# Tuning a helical minibinder against a bacterial peroxiredoxin

The target was a thioredoxin-dependent peroxiredoxin from Alphaproteobacteria: MTLLAAGDTAPHVTLPRDGGEIVNLGDFAGKNVVLYFYPRDDTSGCTKEAIDFTQNLAEFDALNAVVLGVSKDPVKKHDKFVAKHDLKIALLADTDSDVCERYGVWVEKKMYGKTHMGIERATFLIGPDGKIKQIWRKVRVPGHVDAVLEALRA

The starting design was a 63-residue minibinder: DMNKEKLEIYLDLFEIYYEEMENLIDIMEKKGATEKRRKRFAYLFSIWEYIIEKINELEKILQ

Predicted starting complex, target first:
Amino acid sequence: MTLLAAGDTAPHVTLPRDGGEIVNLGDFAGKNVVLYFYPRDDTSGCTKEAIDFTQNLAEFDALNAVVLGVSKDPVKKHDKFVAKHDLKIALLADTDSDVCERYGVWVEKKMYGKTHMGIERATFLIGPDGKIKQIWRKVRVPGHVDAVLEALRA
Amino acid sequence: DMNKEKLEIYLDLFEIYYEEMENLIDIMEKKGATEKRRKRFAYLFSIWEYIIEKINELEKILQ
């Protein structure tokens, strides 16, 4: 199986967001899209990442970029997560779909031979033409949002 | 369903402990793997193993 790379067309995304509205990746043609994948709502790293993106939305807007988060949590869990932390980014629910699988981020998480499936923290910067410009894999949250902004400015 | 609710809790815990272990690995790479840090890692790992065992049991029940 071949992982996605810069230059590839971003796989199709049609998912409900927090609030229930359906989001289609194709609706953002002409804009940069920061599509980030995170393991689970309301865990410490995932919360910090979402807050960091929210706090920098004005800079993303100035760079003609939208930020979309994806996990397998259902819409109702996203609703609670958004309300609890006053998040301003759209959170997409891959509960009953295979978007995480298509992006290659539904992986075995393992240490010393013990493993279970989960979402690899990753970010895909998708250009206005729908092609992937840059990928961050196995993301560690400190400094990550700033790195994405730097990539957009470049 | 109580088993579905339990599974969600263990999946949350799986990610929490996984991230703590990753953070501790980063600390040990930067500042050294002291005995205290190695013991902490072993503790986190034992809990994480238990969490995986519970996830697997619940997934079988919910199949």
């Amino acid at each position: 199986m071949t992982l996605l790379a810069a230059g590839d067309t971003a796989p199709h995304v049609t998912l409900p967001r927090d609030g229930g509205e359906i989001v289609n990746l194709g609706d953002f043609a002409g804009k940069n899209v920061v599509l980030y994948f995170y393991p689970r709502d309301d865990t410490s790293g995932c919360t910090k990442e979402a807050i960091d993106f929210t706090q920098n939305l004005a800079e993303f807007d100035a760079l003609n970029a939208v930020v979309l988060g994806v996990s397998k949590d259902p819409v109702k869990k996203h609703d609670k997560f958004v309300a609890k932390h006053d998040l301003k980014i759209a959170l997409l629910a891959d509960t009953d779909s295979d978007v995480c699988e298509r992006y290659g981020v539904w992986v075995e998480k393992k240490m010393y031979g013990k493993t279970h499936m989960g979402i690899e923290r990753a970010t895909f910067l998708i250009g206005p033409d729908g092609k992937i410009k840059q990928i961050w894999r196995k993301v560690r949250v400190p400094g990550h949002v700033d790195a994405v902004l730097e990539a957009l400015r470049a | 369903d109580m088993n579905k609710e339990k599974l969600e809790i263990y999946l949350d815990l799986f990610e929490i402990y996984y991230e703590e272990m990753e953070n501790l690995i980063d600390i040990m790479e930067k500042k050294g793997a002291t005995e205290k840090r190695r013991k902490r890692f072993a503790y986190l790992f034992s809990i994480w193993e238990y969490i995986i065992e519970k996830i697997n049991e619940l997934e079988k029940i919910l199949q």

The site was rich in positive charge. The binder's first helix ran past target residues P39 to G45 and formed salt bridges with the target's R40, K77, K109 and R140. Both its first and second helices rested on the target's K109 to H116 stretch, where strands and a loop presented the hydrophobic M111 and Y112 among lysines.

Each effect described here rests on how a model rated a predicted interface, so structures and outcomes alike were computed, not measured. Every variant was made from the best design so far, called the parent sequence.

## 1. T to S at position 34

The binder's T34 sat in a loop, without lasting contact with the target. Predicted binding was essentially unchanged by serine, and the change was not kept. S34 made no steady contact either, which probably explains the indifference, although binder N23 gained a hydrogen bond to target R140.

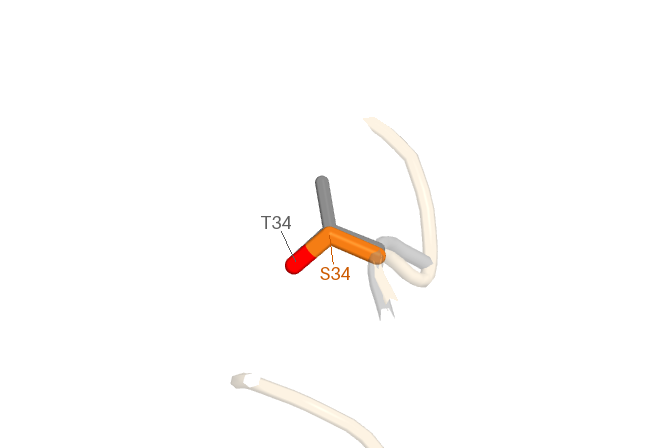
T to S at position 34, with the old side chain gray and the new one orange; target residues, blue in other close-ups, are too distant to appear. Only one of the repeated predictions is pictured each time, with dashes for its possible hydrogen bonds; the text counts only contacts that most of the models share.

## 2. E to Q at position 19

On the first helix, E19 accepted a hydrogen bond from the backbone of target G45. The glutamine variant was predicted to bind worse and was dropped. Q19 lost that bond and only grazed target R121, while binder F41 came off target M111. A negative charge likely suited this spot, between a backbone NH and an arginine, better than a neutral amide.

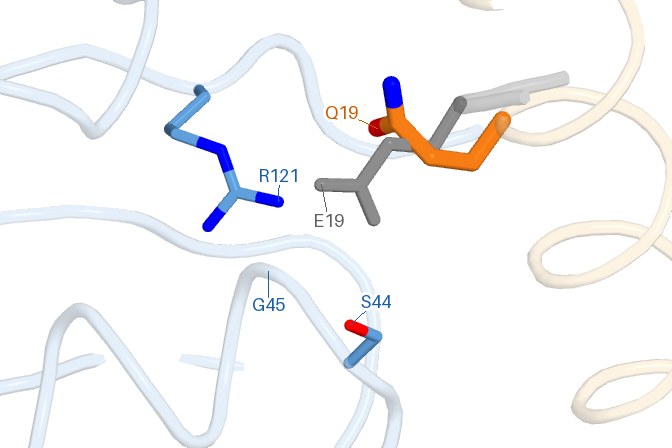
E to Q at position 19, beside target S44, G45 and R121.

## 3. E to V at position 19 and E to Q at position 59

Both glutamates formed hydrogen bonds, E19 to the target's G45 backbone and E59, on the second helix, to target H116. Predicted binding fell sharply, so the parent sequence stood. The binder could no longer be placed with confidence. Valine's side chain cannot form a hydrogen bond, which may have mattered, but the two effects could not be separated.

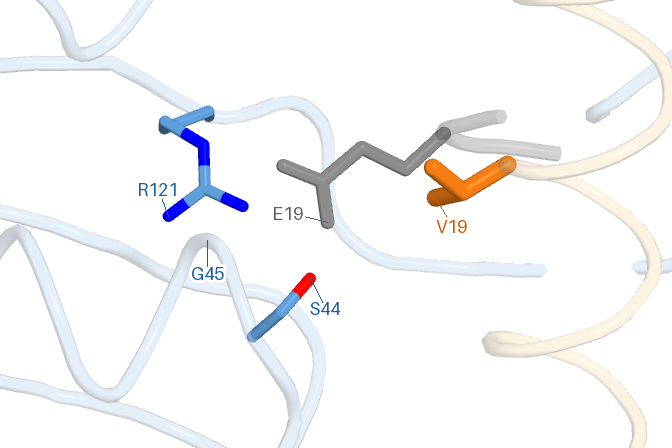
E to V at position 19, with target S44, G45 and R121.

## 4. L to R at position 11 and I to V at position 52

L11 on the first helix lay against target R40, and I52 on the second against target K114. Together the changes reduced predicted binding, and neither was kept. R11 still touched R40 but brought like charges together. V52 merely brushed target T115, and binder W48 lost contact with target K110. Repulsion, looser packing or both could have been responsible.

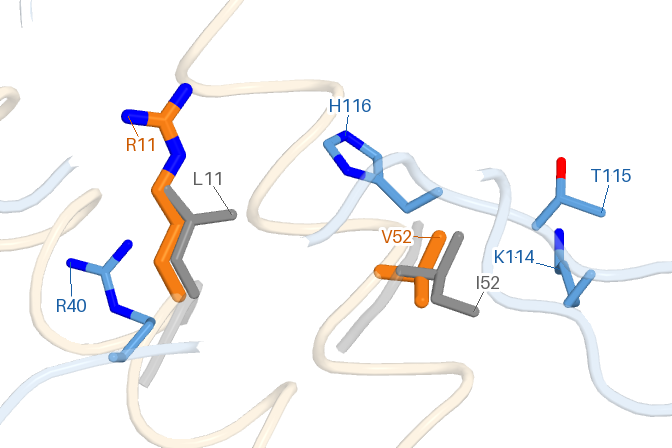
L to R at position 11 and I to V at position 52, with target R40, K114, T115 and H116.

## 5. Y to R at position 18

The first helix's Y18 rested on target K109 and M111. With arginine there, the design was predicted to bind far worse and was discarded. No reliable arrangement of the complex emerged. Plausibly, a positive side chain was a poor substitute for a ring lying against a lysine and a methionine.

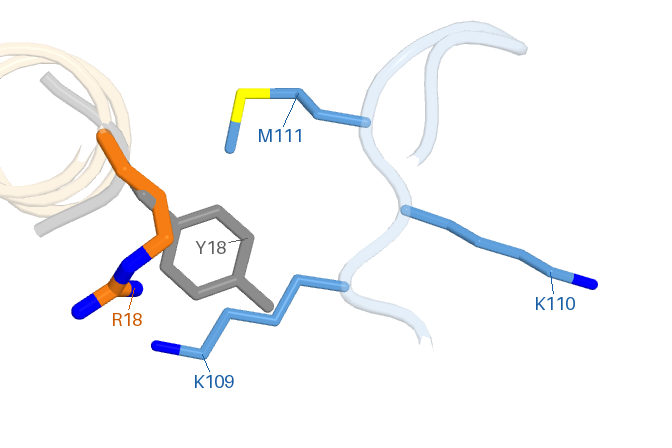
Y to R at position 18, near target K109, K110 and M111.

## 6. L to D at position 11

This change put an acid in place of the leucine touching target R40. Predicted binding was greatly reduced, and leucine stayed. The binder's placement was too uncertain to read contacts from. Although aspartate can pair with arginine, it probably could not replace leucine's nonpolar packing, and it also favors helices less.

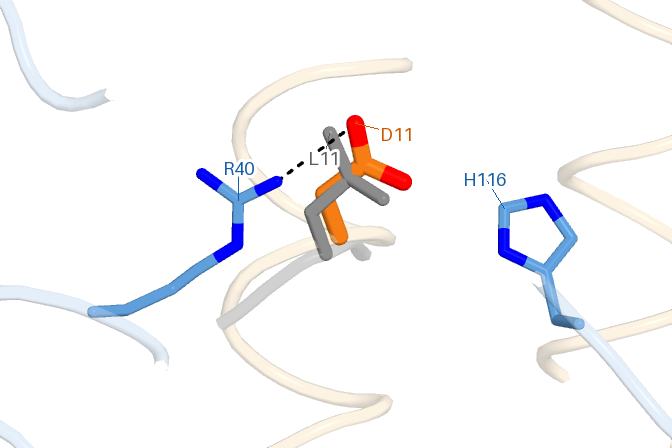
L to D at position 11, alongside target R40 and H116.

## 7. D to Y at position 26 and E to Y at position 59

D26 on the first helix formed a salt bridge with target R140, while E59 hydrogen-bonded to target H116. The double variant was predicted to bind worse and was set aside. Each tyrosine leaned on its predecessor's partner without the polar bond. Binder E19 and N23 gained links to target R121 and R140, respectively, but binder I52 left target K114. Ring packing apparently did not repay the losses, though neither change was tested alone.

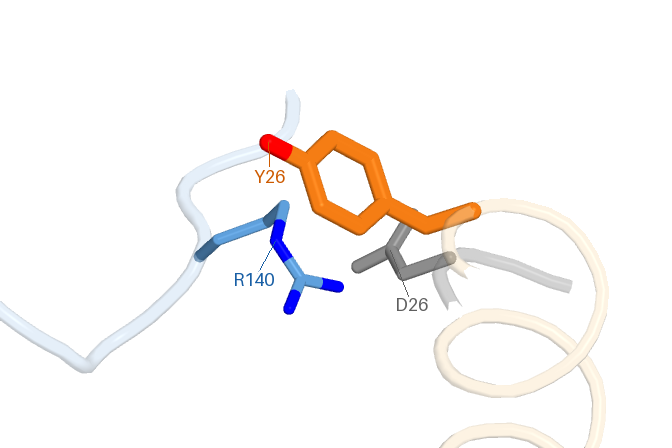
D to Y at position 26, next to target R140.

## 8. Y to F at position 18

Here the ring lying on target K109 and M111 lost its hydroxyl. Predicted binding stayed about level, and the parent sequence was retained. F18 held both contacts, although binder F41 slipped off target M111 and binder I52 off target K114. Set beside the arginine result, this suggested that the ring mattered more than the hydroxyl at this stage.

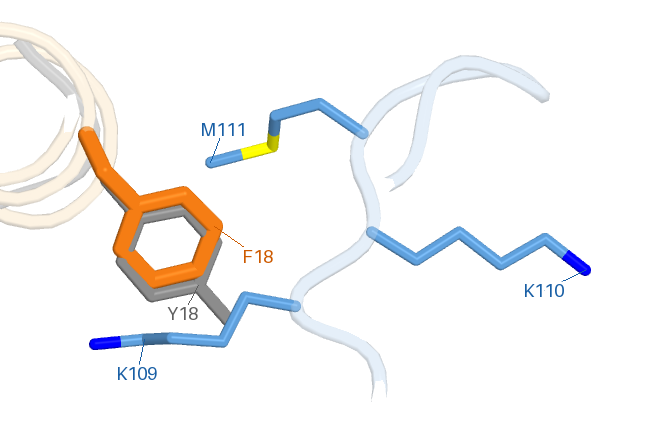
Y to F at position 18, with target K109, K110 and M111.

## 9. E to D at position 22

E22, on the first helix, made only glancing contact with target M111. Shortening it made little difference to predicted binding, so glutamate remained. D22 formed a salt bridge with target R140, and binder E19 formed one with target R121. These contacts did not explain the lack of improvement.

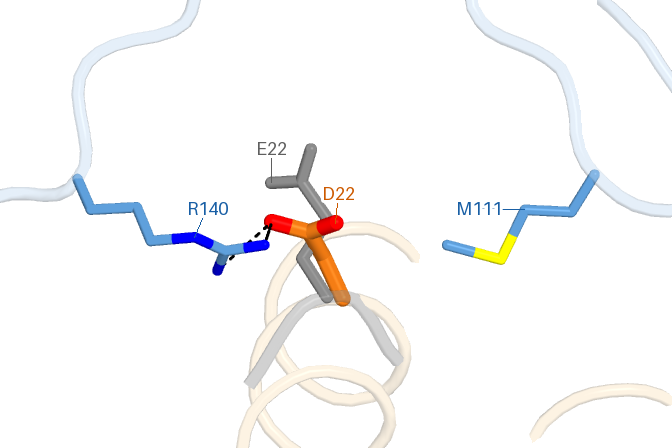
E to D at position 22, near target M111 and R140.

## 10. W to F at position 48

The second helix's W48 lay across target K110, M111 and K114. Phenylalanine improved predicted binding and entered the parent sequence.

F48 kept the contacts with M111 and K114 but gave up K110. Elsewhere, binder D12 met target T43 and binder E19 paired with target R121. Binder E8 was no longer near the like-charged target D73, and binder E15 stopped packing against target K109. The smaller ring may have let the whole binder settle more comfortably.

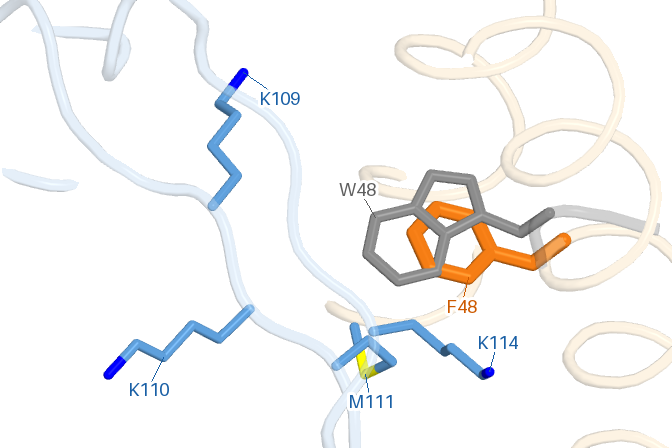
W to F at position 48, among target K109, K110, M111 and K114.

## 11. L to F at position 11

An aromatic ring replaced the leucine beside target R40. The variant was predicted to bind worse and went no further. F11 touched both R40 and target H116, but binder D12 lost its contact with target T43. The added bulk may have nudged the first helix away from that loop.

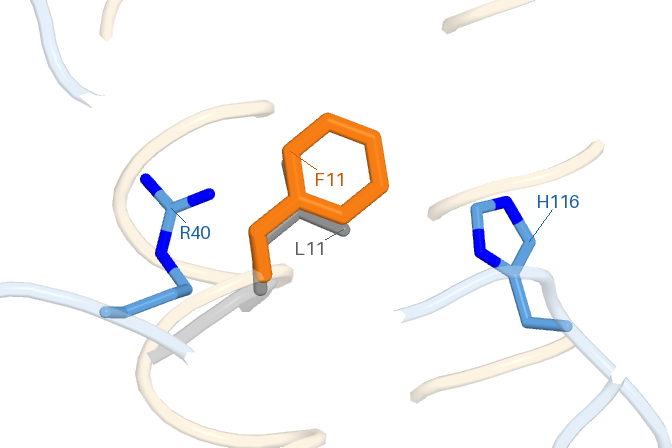
L to F at position 11, with target R40 and H116.

## 12. I to Y at position 52

In the parent sequence, I52 rested against target K114. Predicted binding was improved by tyrosine, which was carried forward. Y52 preserved that contact, reached target T115 and hydrogen-bonded to its backbone, while binder E15 regained its packing against target K109. Tyrosine seemed to suit this strand by offering both a broad surface for the lysine and a hydroxyl for the backbone.

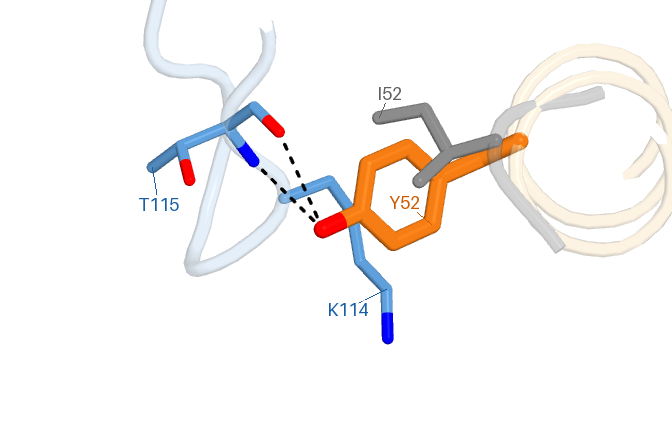
I to Y at position 52, beside target K114 and T115.

## 13. E to V at position 15

E15 on the first helix touched target P39, R40 and K109, forming a salt bridge with the lysine. Valine caused a large drop in predicted binding and was not adopted. The model found no dependable placement for the binder. Losing the salt bridge with nothing to compensate was a plausible cause.

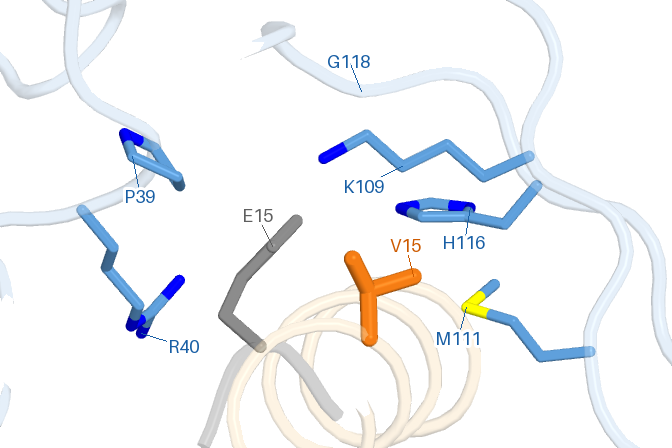
E to V at position 15, with target residues including P39, R40 and K109.

## 14. E to I at position 22

By now, binder E22 formed a salt bridge with target R140. The isoleucine variant was predicted to bind much worse, leaving the parent sequence as it was. The binder docked differently, and I22 had no persistent partner. Since aspartate had been tolerated earlier, an acid here probably helped set the binder's orientation.

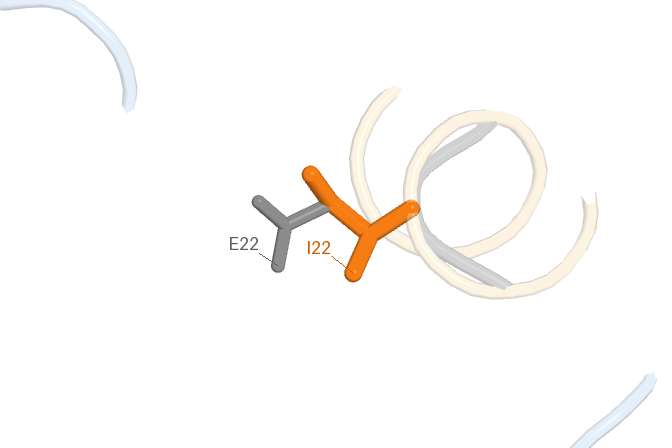
E to I at position 22, with the old binder overlaid on the new pose and no target residue near enough to draw.

## 15. E to V at position 15 and I to D at position 16

These were neighbors on the first helix: E15 contacted target P39, R40 and K109, and I16 leaned on target T43. The pair was predicted to bind better, and both changes joined the parent sequence.

V15 nestled against target P39, R40 and T43. D16 kept the T43 contact and added a hydrogen bond to the backbone of target S44, while binder Y18 gained one to the backbone of target K110. Valine alone had fared badly in the same parent sequence, so aspartate made the difference, perhaps by supplying an anchor to replace the lost salt bridge. Whether D16 would have helped without V15 was not tested.

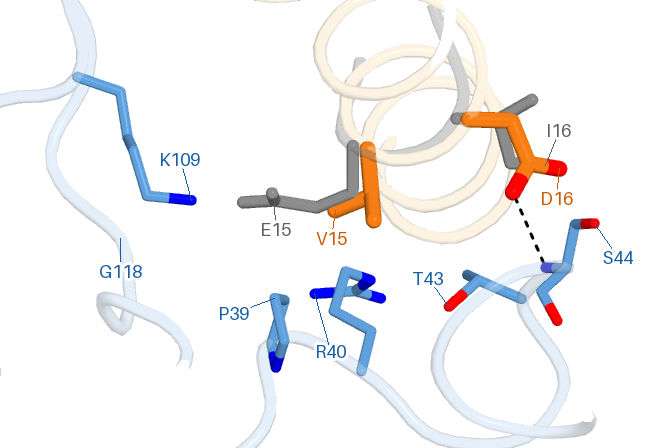
E to V at position 15 and I to D at position 16, with target residues including P39, R40, T43, S44 and K109.

## 16. F to K at position 45

F45 on the second helix contacted target M111, Y112 and K114. Lysine reduced predicted binding and was rejected. K45 retained only Y112, and binder E49 lost both its packing and its salt bridge with K114. The change likely removed useful hydrophobic cover while adding positive charge near a target lysine.

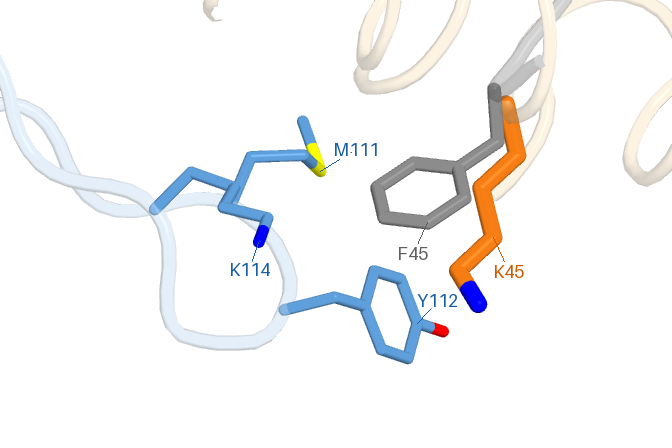
F to K at position 45, facing target M111, Y112 and K114.

## 17. L to Q at position 11 and E to I at position 49

L11 lay on target R40, while the second helix's E49 ran along target K114 and paired with its charge. Predicted binding declined, so neither change survived. Q11 still touched R40 and added a hydrogen bond, whereas I49 touched K114 without a salt bridge. Binder D12, F45 and Y52 lost packing against target T43, K114 and T115, respectively. The new bond apparently could not offset these losses, for which either change might have been responsible.

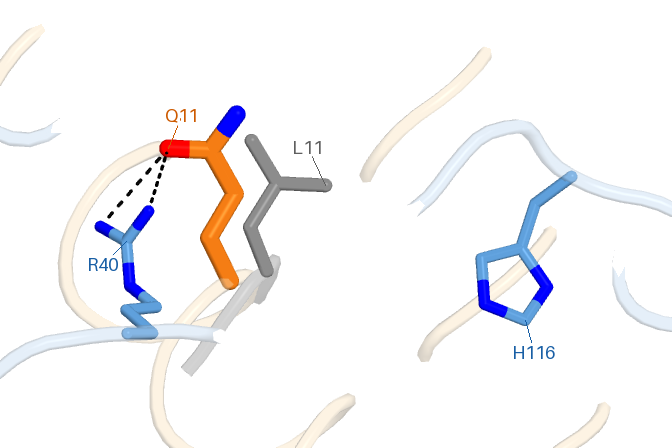
L to Q at position 11, near target R40 and H116.

## 18. E to I at position 22

This change was repeated in the updated parent sequence, where E22 both lay against target R140 and formed a salt bridge with it. Predicted binding was again greatly reduced, and glutamate stayed. The binder took up a different position, with I22 scarcely reaching R140. That reinforced the inference that the charge pair helped hold the binder in place.

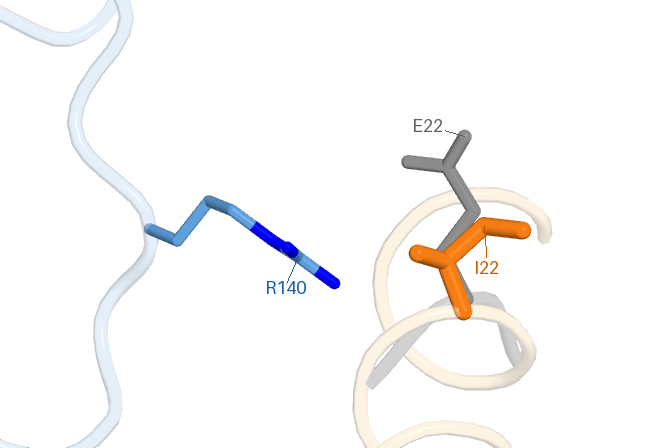
E to I at position 22 beside target R140, with the old binder overlaid on the new pose.

## 19. E to D at position 53

E53 on the second helix had no consistent partner on the target. Aspartate left predicted binding much the same and was not taken up. Binder I55 picked up a contact with target H116, but D53 itself formed nothing stable, as might be expected of a position outside the interface.

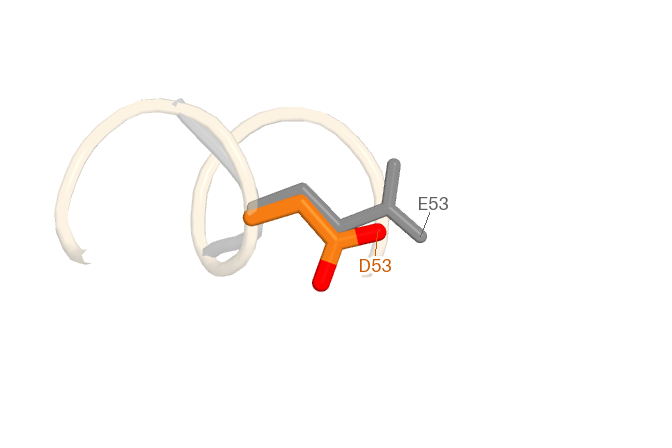
E to D at position 53, with no target residue close enough to show.

## The final design and what the target wanted

The best design came from variant 15: DMNKEKLEIYLDLFVDYYEEMENLIDIMEKKGATEKRRKRFAYLFSIFEYIYEKINELEKILQ

It was predicted to bind far better than the start, and carried E to V at position 15, I to D at position 16, W to F at position 48 and I to Y at position 52.

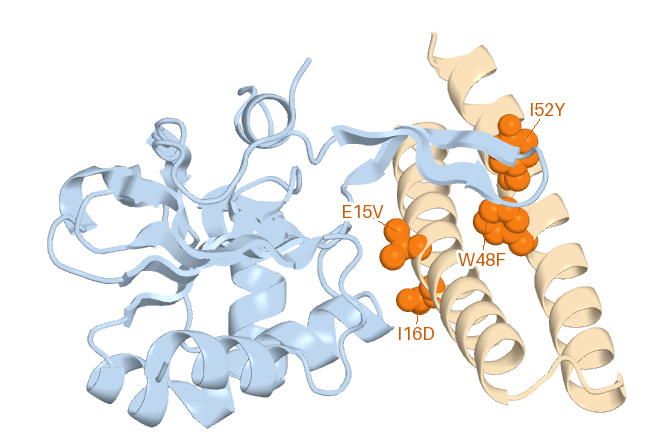
The final complex, with the target pale blue, the binder pale orange and side chains that differ from the start as orange spheres.

The predictions favored acids facing the target's basic residues. Binder E19 paired with target R121 and binder E22 with target R140, and single changes supported a negative charge at both positions. Binder E8, D12, D26 and E49 formed further salt bridges, and E59 hydrogen-bonded to target H116, though their individual contributions were not isolated.

Around target M111 and its neighbors, the predictions favored aromatic rings at binder positions 18, 45 and 48, with phenylalanine preferred over tryptophan at 48. The untested binder residues M21 and I25 added hydrophobic contact there. Side chains that reached the target's backbone also did well: Y52 bonding to target T115, and D16, in combination with V15, bonding to target S44. Against target R40, no variant improved on leucine at position 11.

The changes to avoid, by these predictions, were removing the acid at 19 or 22, putting positive charge in place of the rings at 18 or 45, making position 11 acidic or bulkier, and introducing V15 without D16.